User: The target is bacterioferritin.

Target sequence: MKGDPKVIDYLNQALTNELTAINQYWLHYRVLHHWGVRKLAEYERHESIDEMKHADTLSERVLFLDGLPNFQAIHKLKVGETVEEILKADLALEMEAIPLLKDAIAHCETVRDYVSREIFERILESEEEHVDFLETQFDMIERMGLQNYVQLQSEPAGED

Starting minibinder: SKSEELRKQAKSLEENMIKQFEEMFKILEEKGLSPEEIEDLYAFMGFMMKIIKSILKKAIKAAQ

All structures and binding effects discussed here are predicted rather than measured.

The first trial is K58->H. In the binder's second helix, K58 forms a salt bridge with target E60 and rests against target L63. What happens?

Model: The design ranks far lower, so the starting design remains the parent sequence. The prediction cannot place this variant reliably, leaving no new contacts to interpret. Histidine is shorter than lysine and mostly neutral, so losing the charge pair is a plausible cause.

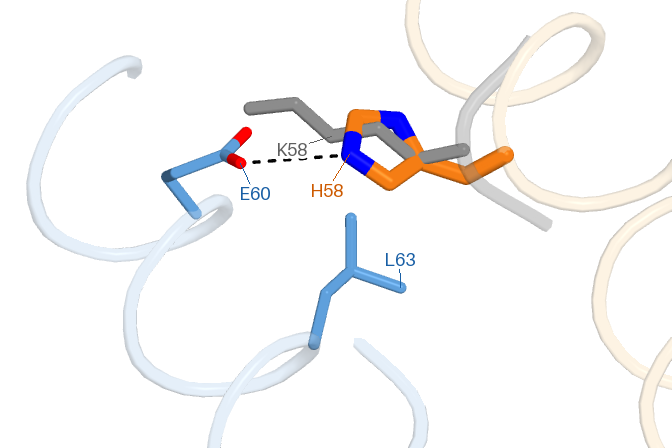
K58->H is shown with target E60 and L63, with the old side chain in gray, the new one in orange and target residues in blue. Each close-up shows one of several predicted models, with close polar atoms joined by dashes; the text follows the consensus of the predictions, so the two can differ.

User: Binder L13, in the first helix, lies against target F71. What does L13->T do?

Model: Computed binding goes up sharply, and this becomes the parent sequence. T13 keeps the F71 contact and adds a hydrogen bond to target Q72. Threonine probably suits this spot because it offers a methyl group to the aromatic ring and a hydroxyl to the neighboring amide.

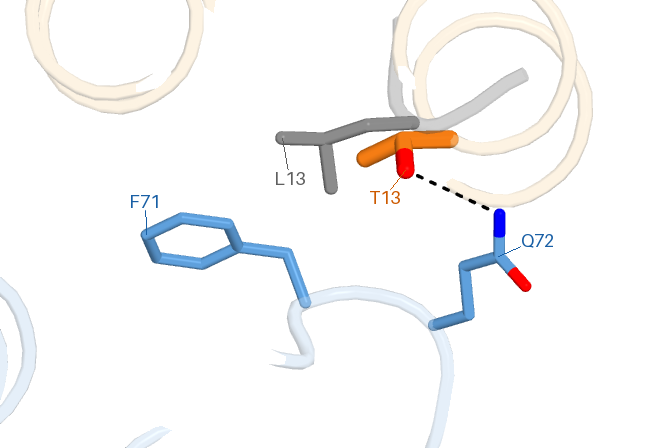
L13->T is shown with target F71 and Q72.

User: How about K31->Y? This first-helix lysine touches target V79 and pairs with the charge of E81.

Model: It comes out behind in the prediction and is dropped. Y31 contacts target V31, W35 and E81, with backbone-mediated hydrogen bonds to H34 and G80. The salt bridge is gone, and in this parent sequence the added contacts apparently do not make up for it.

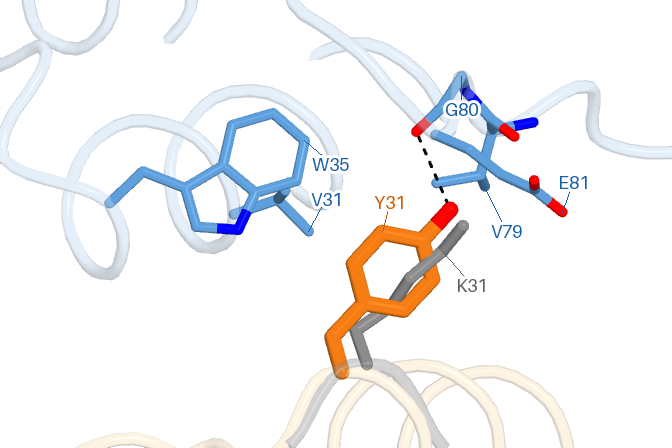
K31->Y is shown with target V31, W35, V79, G80 and E81.

User: In the second helix, binder E37 sits against target H34 and hydrogen-bonds to it. What follows from E37->Q?

Model: The modelled interaction gets much weaker, so E37 stays. Q37 still touches H34, but the hydrogen bond disappears and the binder shifts. Binder E5, L6 and Q9 gain contacts around target L68 and F71, while binder Q20, M24 and L28 lose theirs with target I74, N23 and L27, respectively. The carboxylate's bond to H34 may help hold the whole binder in position.

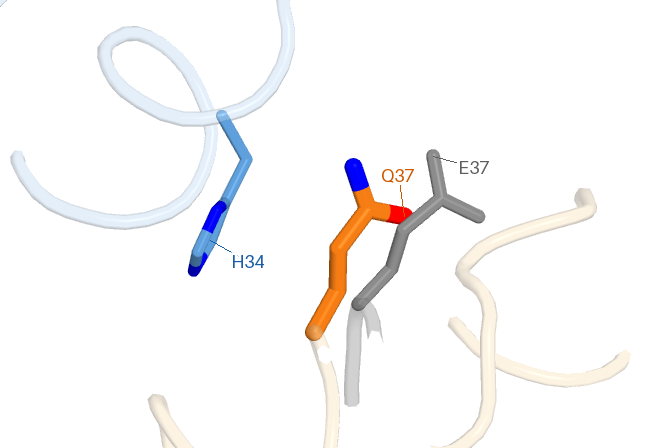
E37->Q is shown with target H34, with the old binder laid onto the new pose.

User: Binder A59, in the second helix, only grazes target L63. How does A59->K fare?

Model: It ranks lower and is not kept. K59 lies along L63, forms a salt bridge with target D66 and hydrogen-bonds to the backbone of target G67. These contacts look favorable and do not explain the result.

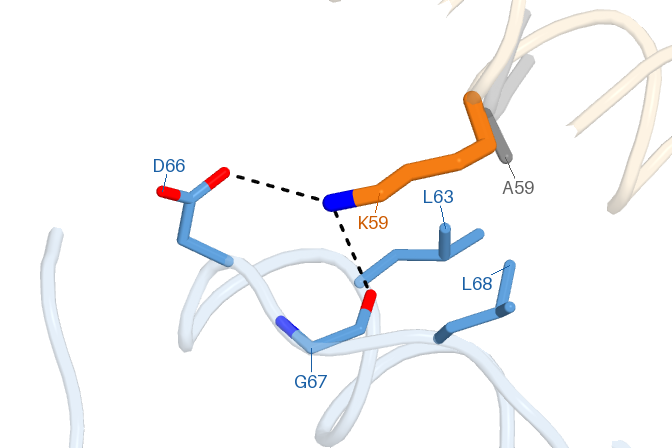
A59->K is shown with target L63, D66, G67 and L68.

User: Next is N16->F, at a first-helix position that hardly reaches target Q72. What is predicted?

Model: This variant is expected to be a stronger binder, and F16 joins T13 in the parent sequence. The ring settles against target F71, Q72 and I74. It likely covers nonpolar surface on this target loop that the small, polar asparagine leaves exposed.

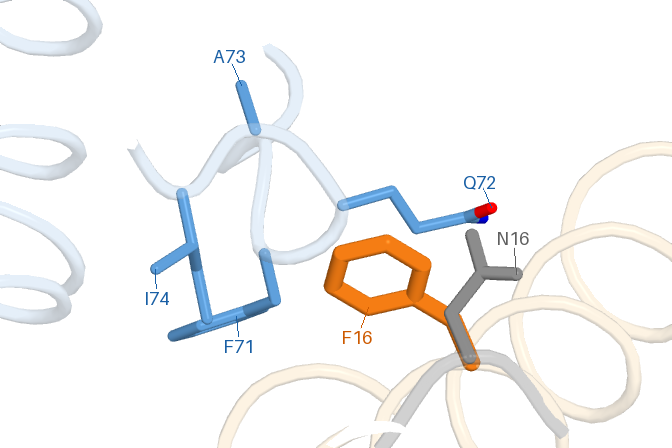
N16->F is shown with target F71, Q72, A73 and I74.

User: Binder K58 still has its salt bridge to target E60. What about K58->Y?

Model: Computed binding goes down, and lysine is retained. Y58 merely brushes target L63 and makes no bridge to E60. Together with the histidine trial, this suggests that the position needs a positive charge on a long side chain.

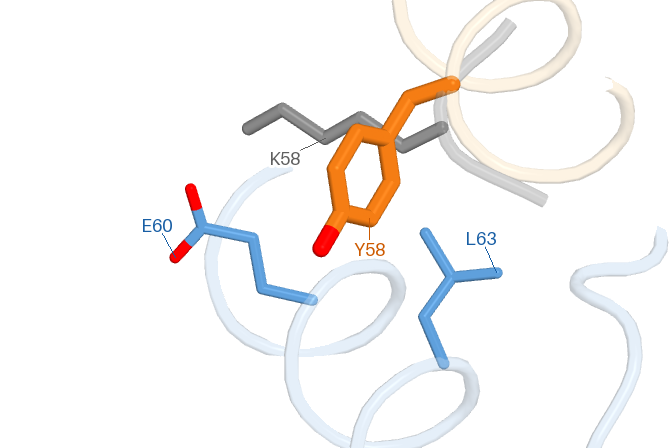
K58->Y is shown with target E60 and L63.

User: In the second helix, binder I51 now has only marginal contact with target D56. What does I51->W give?

Model: The design comes out ahead in the prediction, so W51 is carried forward. Tryptophan reaches target L19, A55, D56 and F71 and hydrogen-bonds to D56, although binder I55 loses contact with target S59. The large indole seems to fill space that isoleucine cannot, while its NH offers a partner for the aspartate.

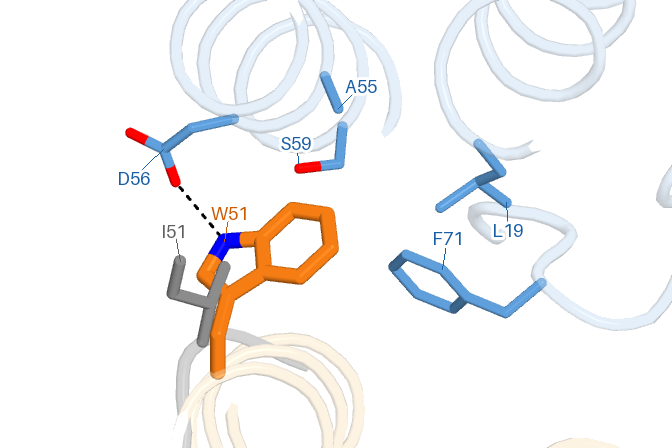
I51->W is shown with target L19, A55, D56, S59 and F71.

User: Binder S12, in the first helix, hydrogen-bonds to target Q72. How does S12->E compare?

Model: It ranks about the same, and the parent sequence is unchanged. E12 loses the hydrogen bond and scarcely meets Q72. That bond appears dispensable, perhaps because binder T13 and F16 also engage Q72.

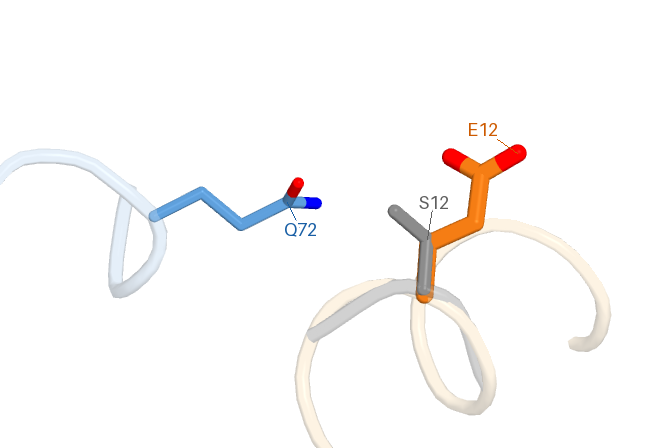
S12->E is shown with target Q72.

User: And M24->G? This methionine in the binder's first helix rests on target N23 and L27.

Model: The variant is expected to be a weaker binder and is set aside. G24 has only a faint contact with L27. Binder Q20 and I27 also lose their contacts with target I74 and L27, while binder K31 and L41 gain ones with target V79 and L27. Removing the side chain probably leaves a gap, and glycine may also loosen the helix.

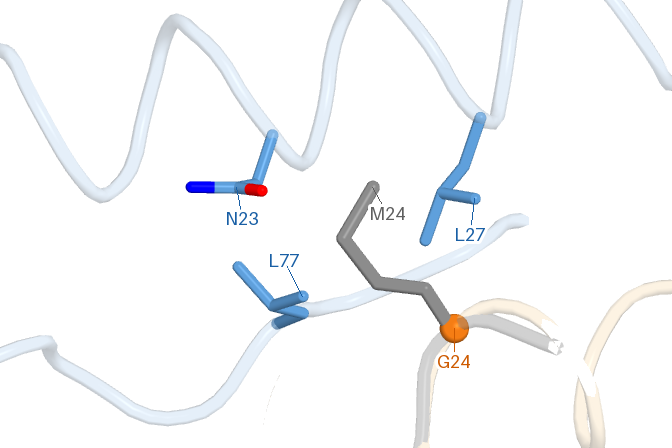
M24->G is shown with target N23, L27 and L77.

User: Binder D40, in the second helix, lies against target R30 and forms a salt bridge with it. What happens with D40->E?

Model: Computed binding is essentially unchanged, so D40 remains. E40 preserves both interactions with R30 and also touches and hydrogen-bonds to target Y29. Either acid seems able to serve the arginine, and the extra reach brings no clear benefit.

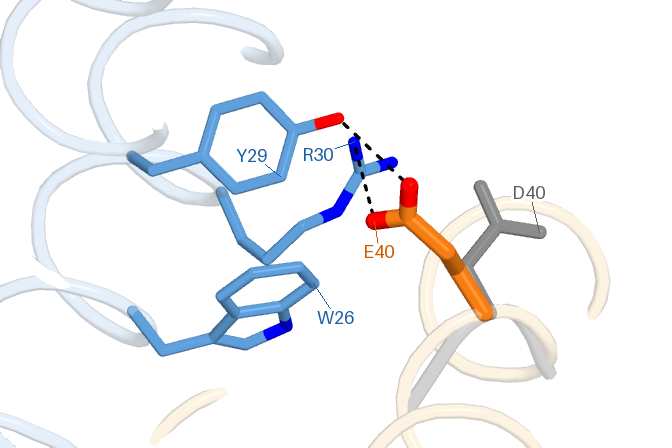
D40->E is shown with target W26, Y29 and R30.

User: Near the end of the second helix, binder A62 has no consistent target contact. What does A62->K do?

Model: It comes out level in the prediction and is not adopted. K62 forms a salt bridge with target D66 and hydrogen-bonds to the backbone of target L63 and F64. Such bonds may only repay the cost of ordering a flexible lysine and displacing its water.

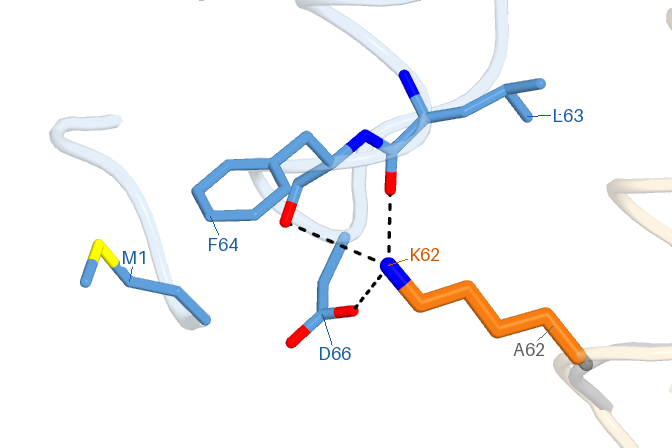
A62->K is shown with target M1, L63, F64 and D66.

User: Binder L56, also in the second helix, touches target F71. How does L56->Y turn out?

Model: The modelled interaction stays about as strong, and leucine is kept. Y56 contacts the same ring. Binder M24 gains target L77, and binder I55 trades target E60 for S59. The larger side chain finds no new partner itself, which may be why little changes.

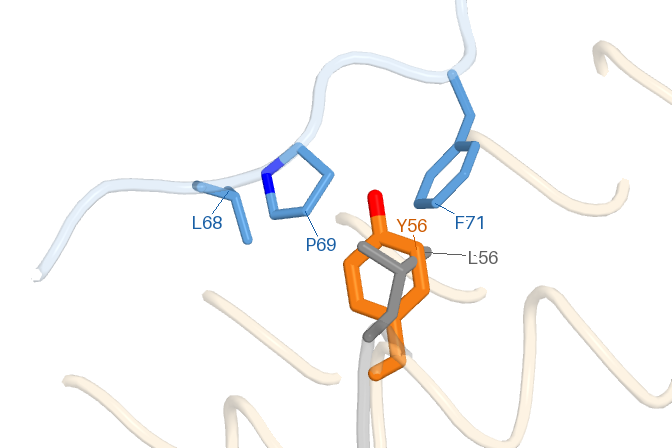
L56->Y is shown with target L68, P69 and F71.

User: K31->Y comes up again, now with F16 and W51 present. Here binder K31 pairs with target E81 and hydrogen-bonds to the backbone of G80. What is the outcome?

Model: This time it ranks about level with the parent sequence, which keeps K31. Y31 contacts target V31, W35, V79, G80 and E81 and hydrogen-bonds to the backbones of V79 and G80. This somewhat different fit may offset the lost salt bridge. The effect of a substitution can thus depend on the surrounding design, though tyrosine gains nothing in either trial.

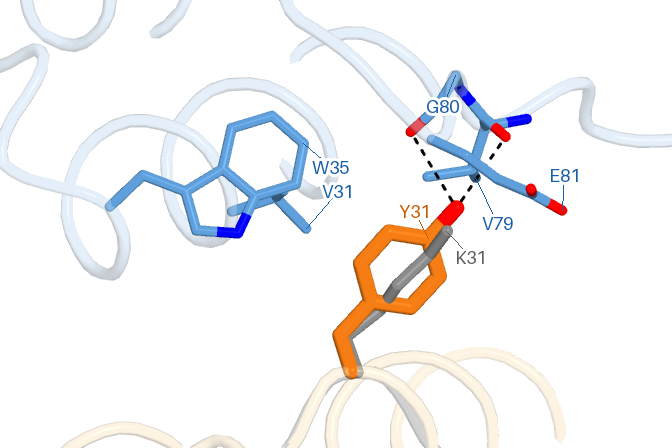
K31->Y is shown with target V31, W35, V79, G80 and E81.

User: In the second helix, binder I55 contacts target E60, L63, P69 and F71. What about I55->V?

Model: Computed binding holds roughly steady, and I55 stays. V55 keeps P69 and F71 but no longer reaches E60 or L63. The contacts lost with that methyl group appear to contribute little.

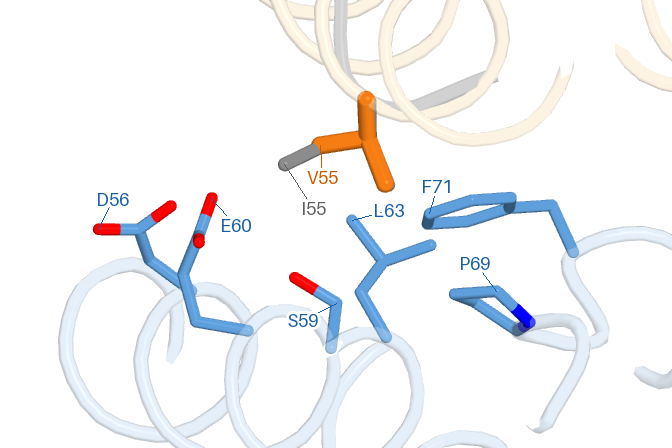
I55->V is shown with target D56, S59, E60, L63, P69 and F71.

User: Binder I52, in the same helix, leans on target F71. How does I52->V do?

Model: It comes out neither ahead nor behind in the prediction, so the parent sequence stands. V52 still meets F71, suggesting that a smaller branched nonpolar side chain is enough here.

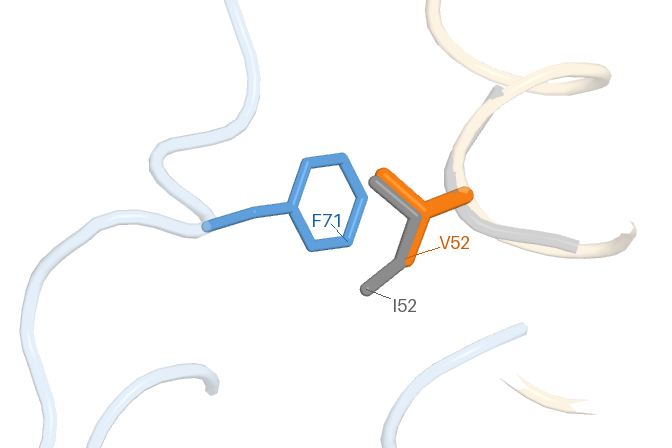
I52->V is shown with target F71.

User: In the loop between the binder's helices, L33 sits against target R30 and H34. What is the effect of L33->W?

Model: The design ranks far lower, and L33 is retained. W33 touches R30 and H34 and adds target V31, but binder I27 loses target L27, and binder K31 loses its hydrogen bond to target G80. The bulky ring may wedge neighboring parts of the interface apart.

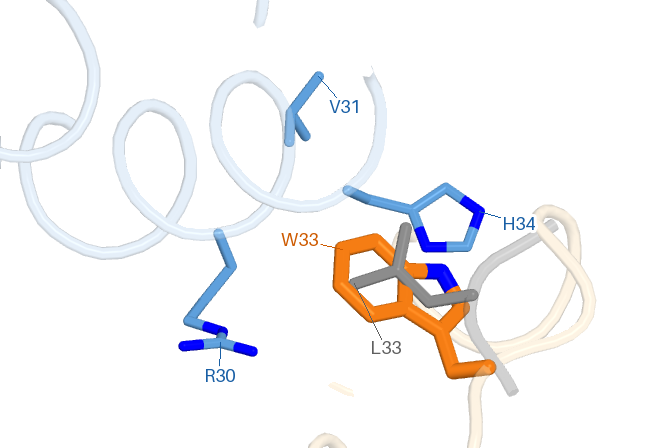
L33->W is shown with target R30, V31 and H34.

User: Binder E37 still touches and hydrogen-bonds to target H34. What does E37->L do?

Model: Computed binding goes down steeply, and the substitution is discarded. L37 contacts target R30 instead of H34. Binder L28 and L33 lose R30, and binder I55 loses target E60, while binder F16, M24 and I27 pick up target A73, W26 and L77, respectively. Both glutamine and leucine give up the H34 hydrogen bond, which supports the inference that glutamate anchors this region.

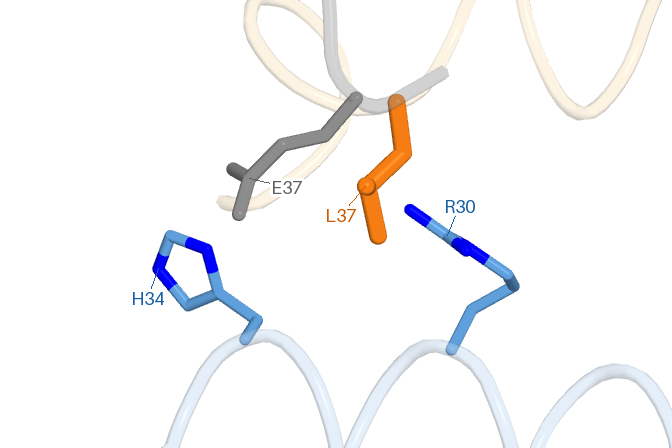
E37->L is shown with target R30 and H34.

User: Which design is best overall?

Model: The one carrying L13->T + N16->F + I51->W. It ranks far higher than the start, and its interface is predicted with confidence.

Final sequence: SKSEELRKQAKSTEEFMIKQFEEMFKILEEKGLSPEEIEDLYAFMGFMMKWIKSILKKAIKAAQ

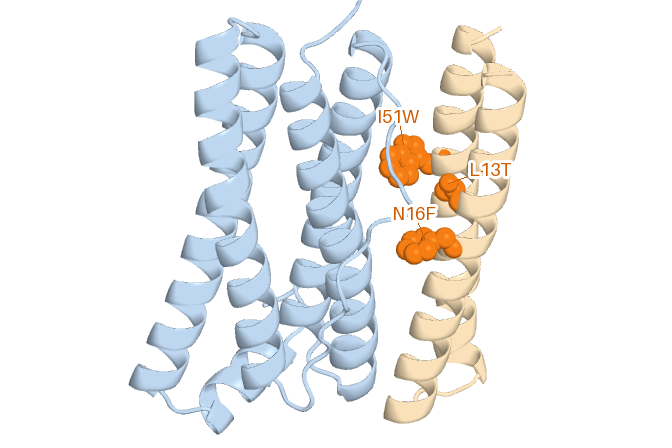
The whole final complex is shown with the target in pale blue, the binder in pale orange and the side chains that differ from the start as orange spheres.

User: What does this target want from a binder?

Model: The predictions favor close coverage of target F71 and its surroundings, since every retained substitution touches that ring. At binder position 13 they favor a small hydroxyl-bearing residue that bonds to target Q72, at 16 an aromatic ring that spans target F71 to I74, and at 51 a tryptophan that reaches target L19 and A55 while bonding to D56.

They also favor keeping binder E37 opposite target H34, a long positive side chain at 58 opposite target E60, a substantial nonpolar residue at 24 against target N23 and L27, and a moderately sized leucine at 33. Either acid at 40 suits target R30, and lysine at 31, facing target E81, matches or outranks tyrosine. Binder F44, F47 and M48 cover the patch around target I22, W26 and M52 in the model, although no trial tests them.

The substitutions tried at binder positions 12, 52, 55, 56 and 62 make little computed difference. The predictions disfavor removing the charge at 37 or 58, and placing glycine at 24, tryptophan at 33 or lysine at 59. Extra contacts alone are a poor guide, since several variants gain them without ranking higher.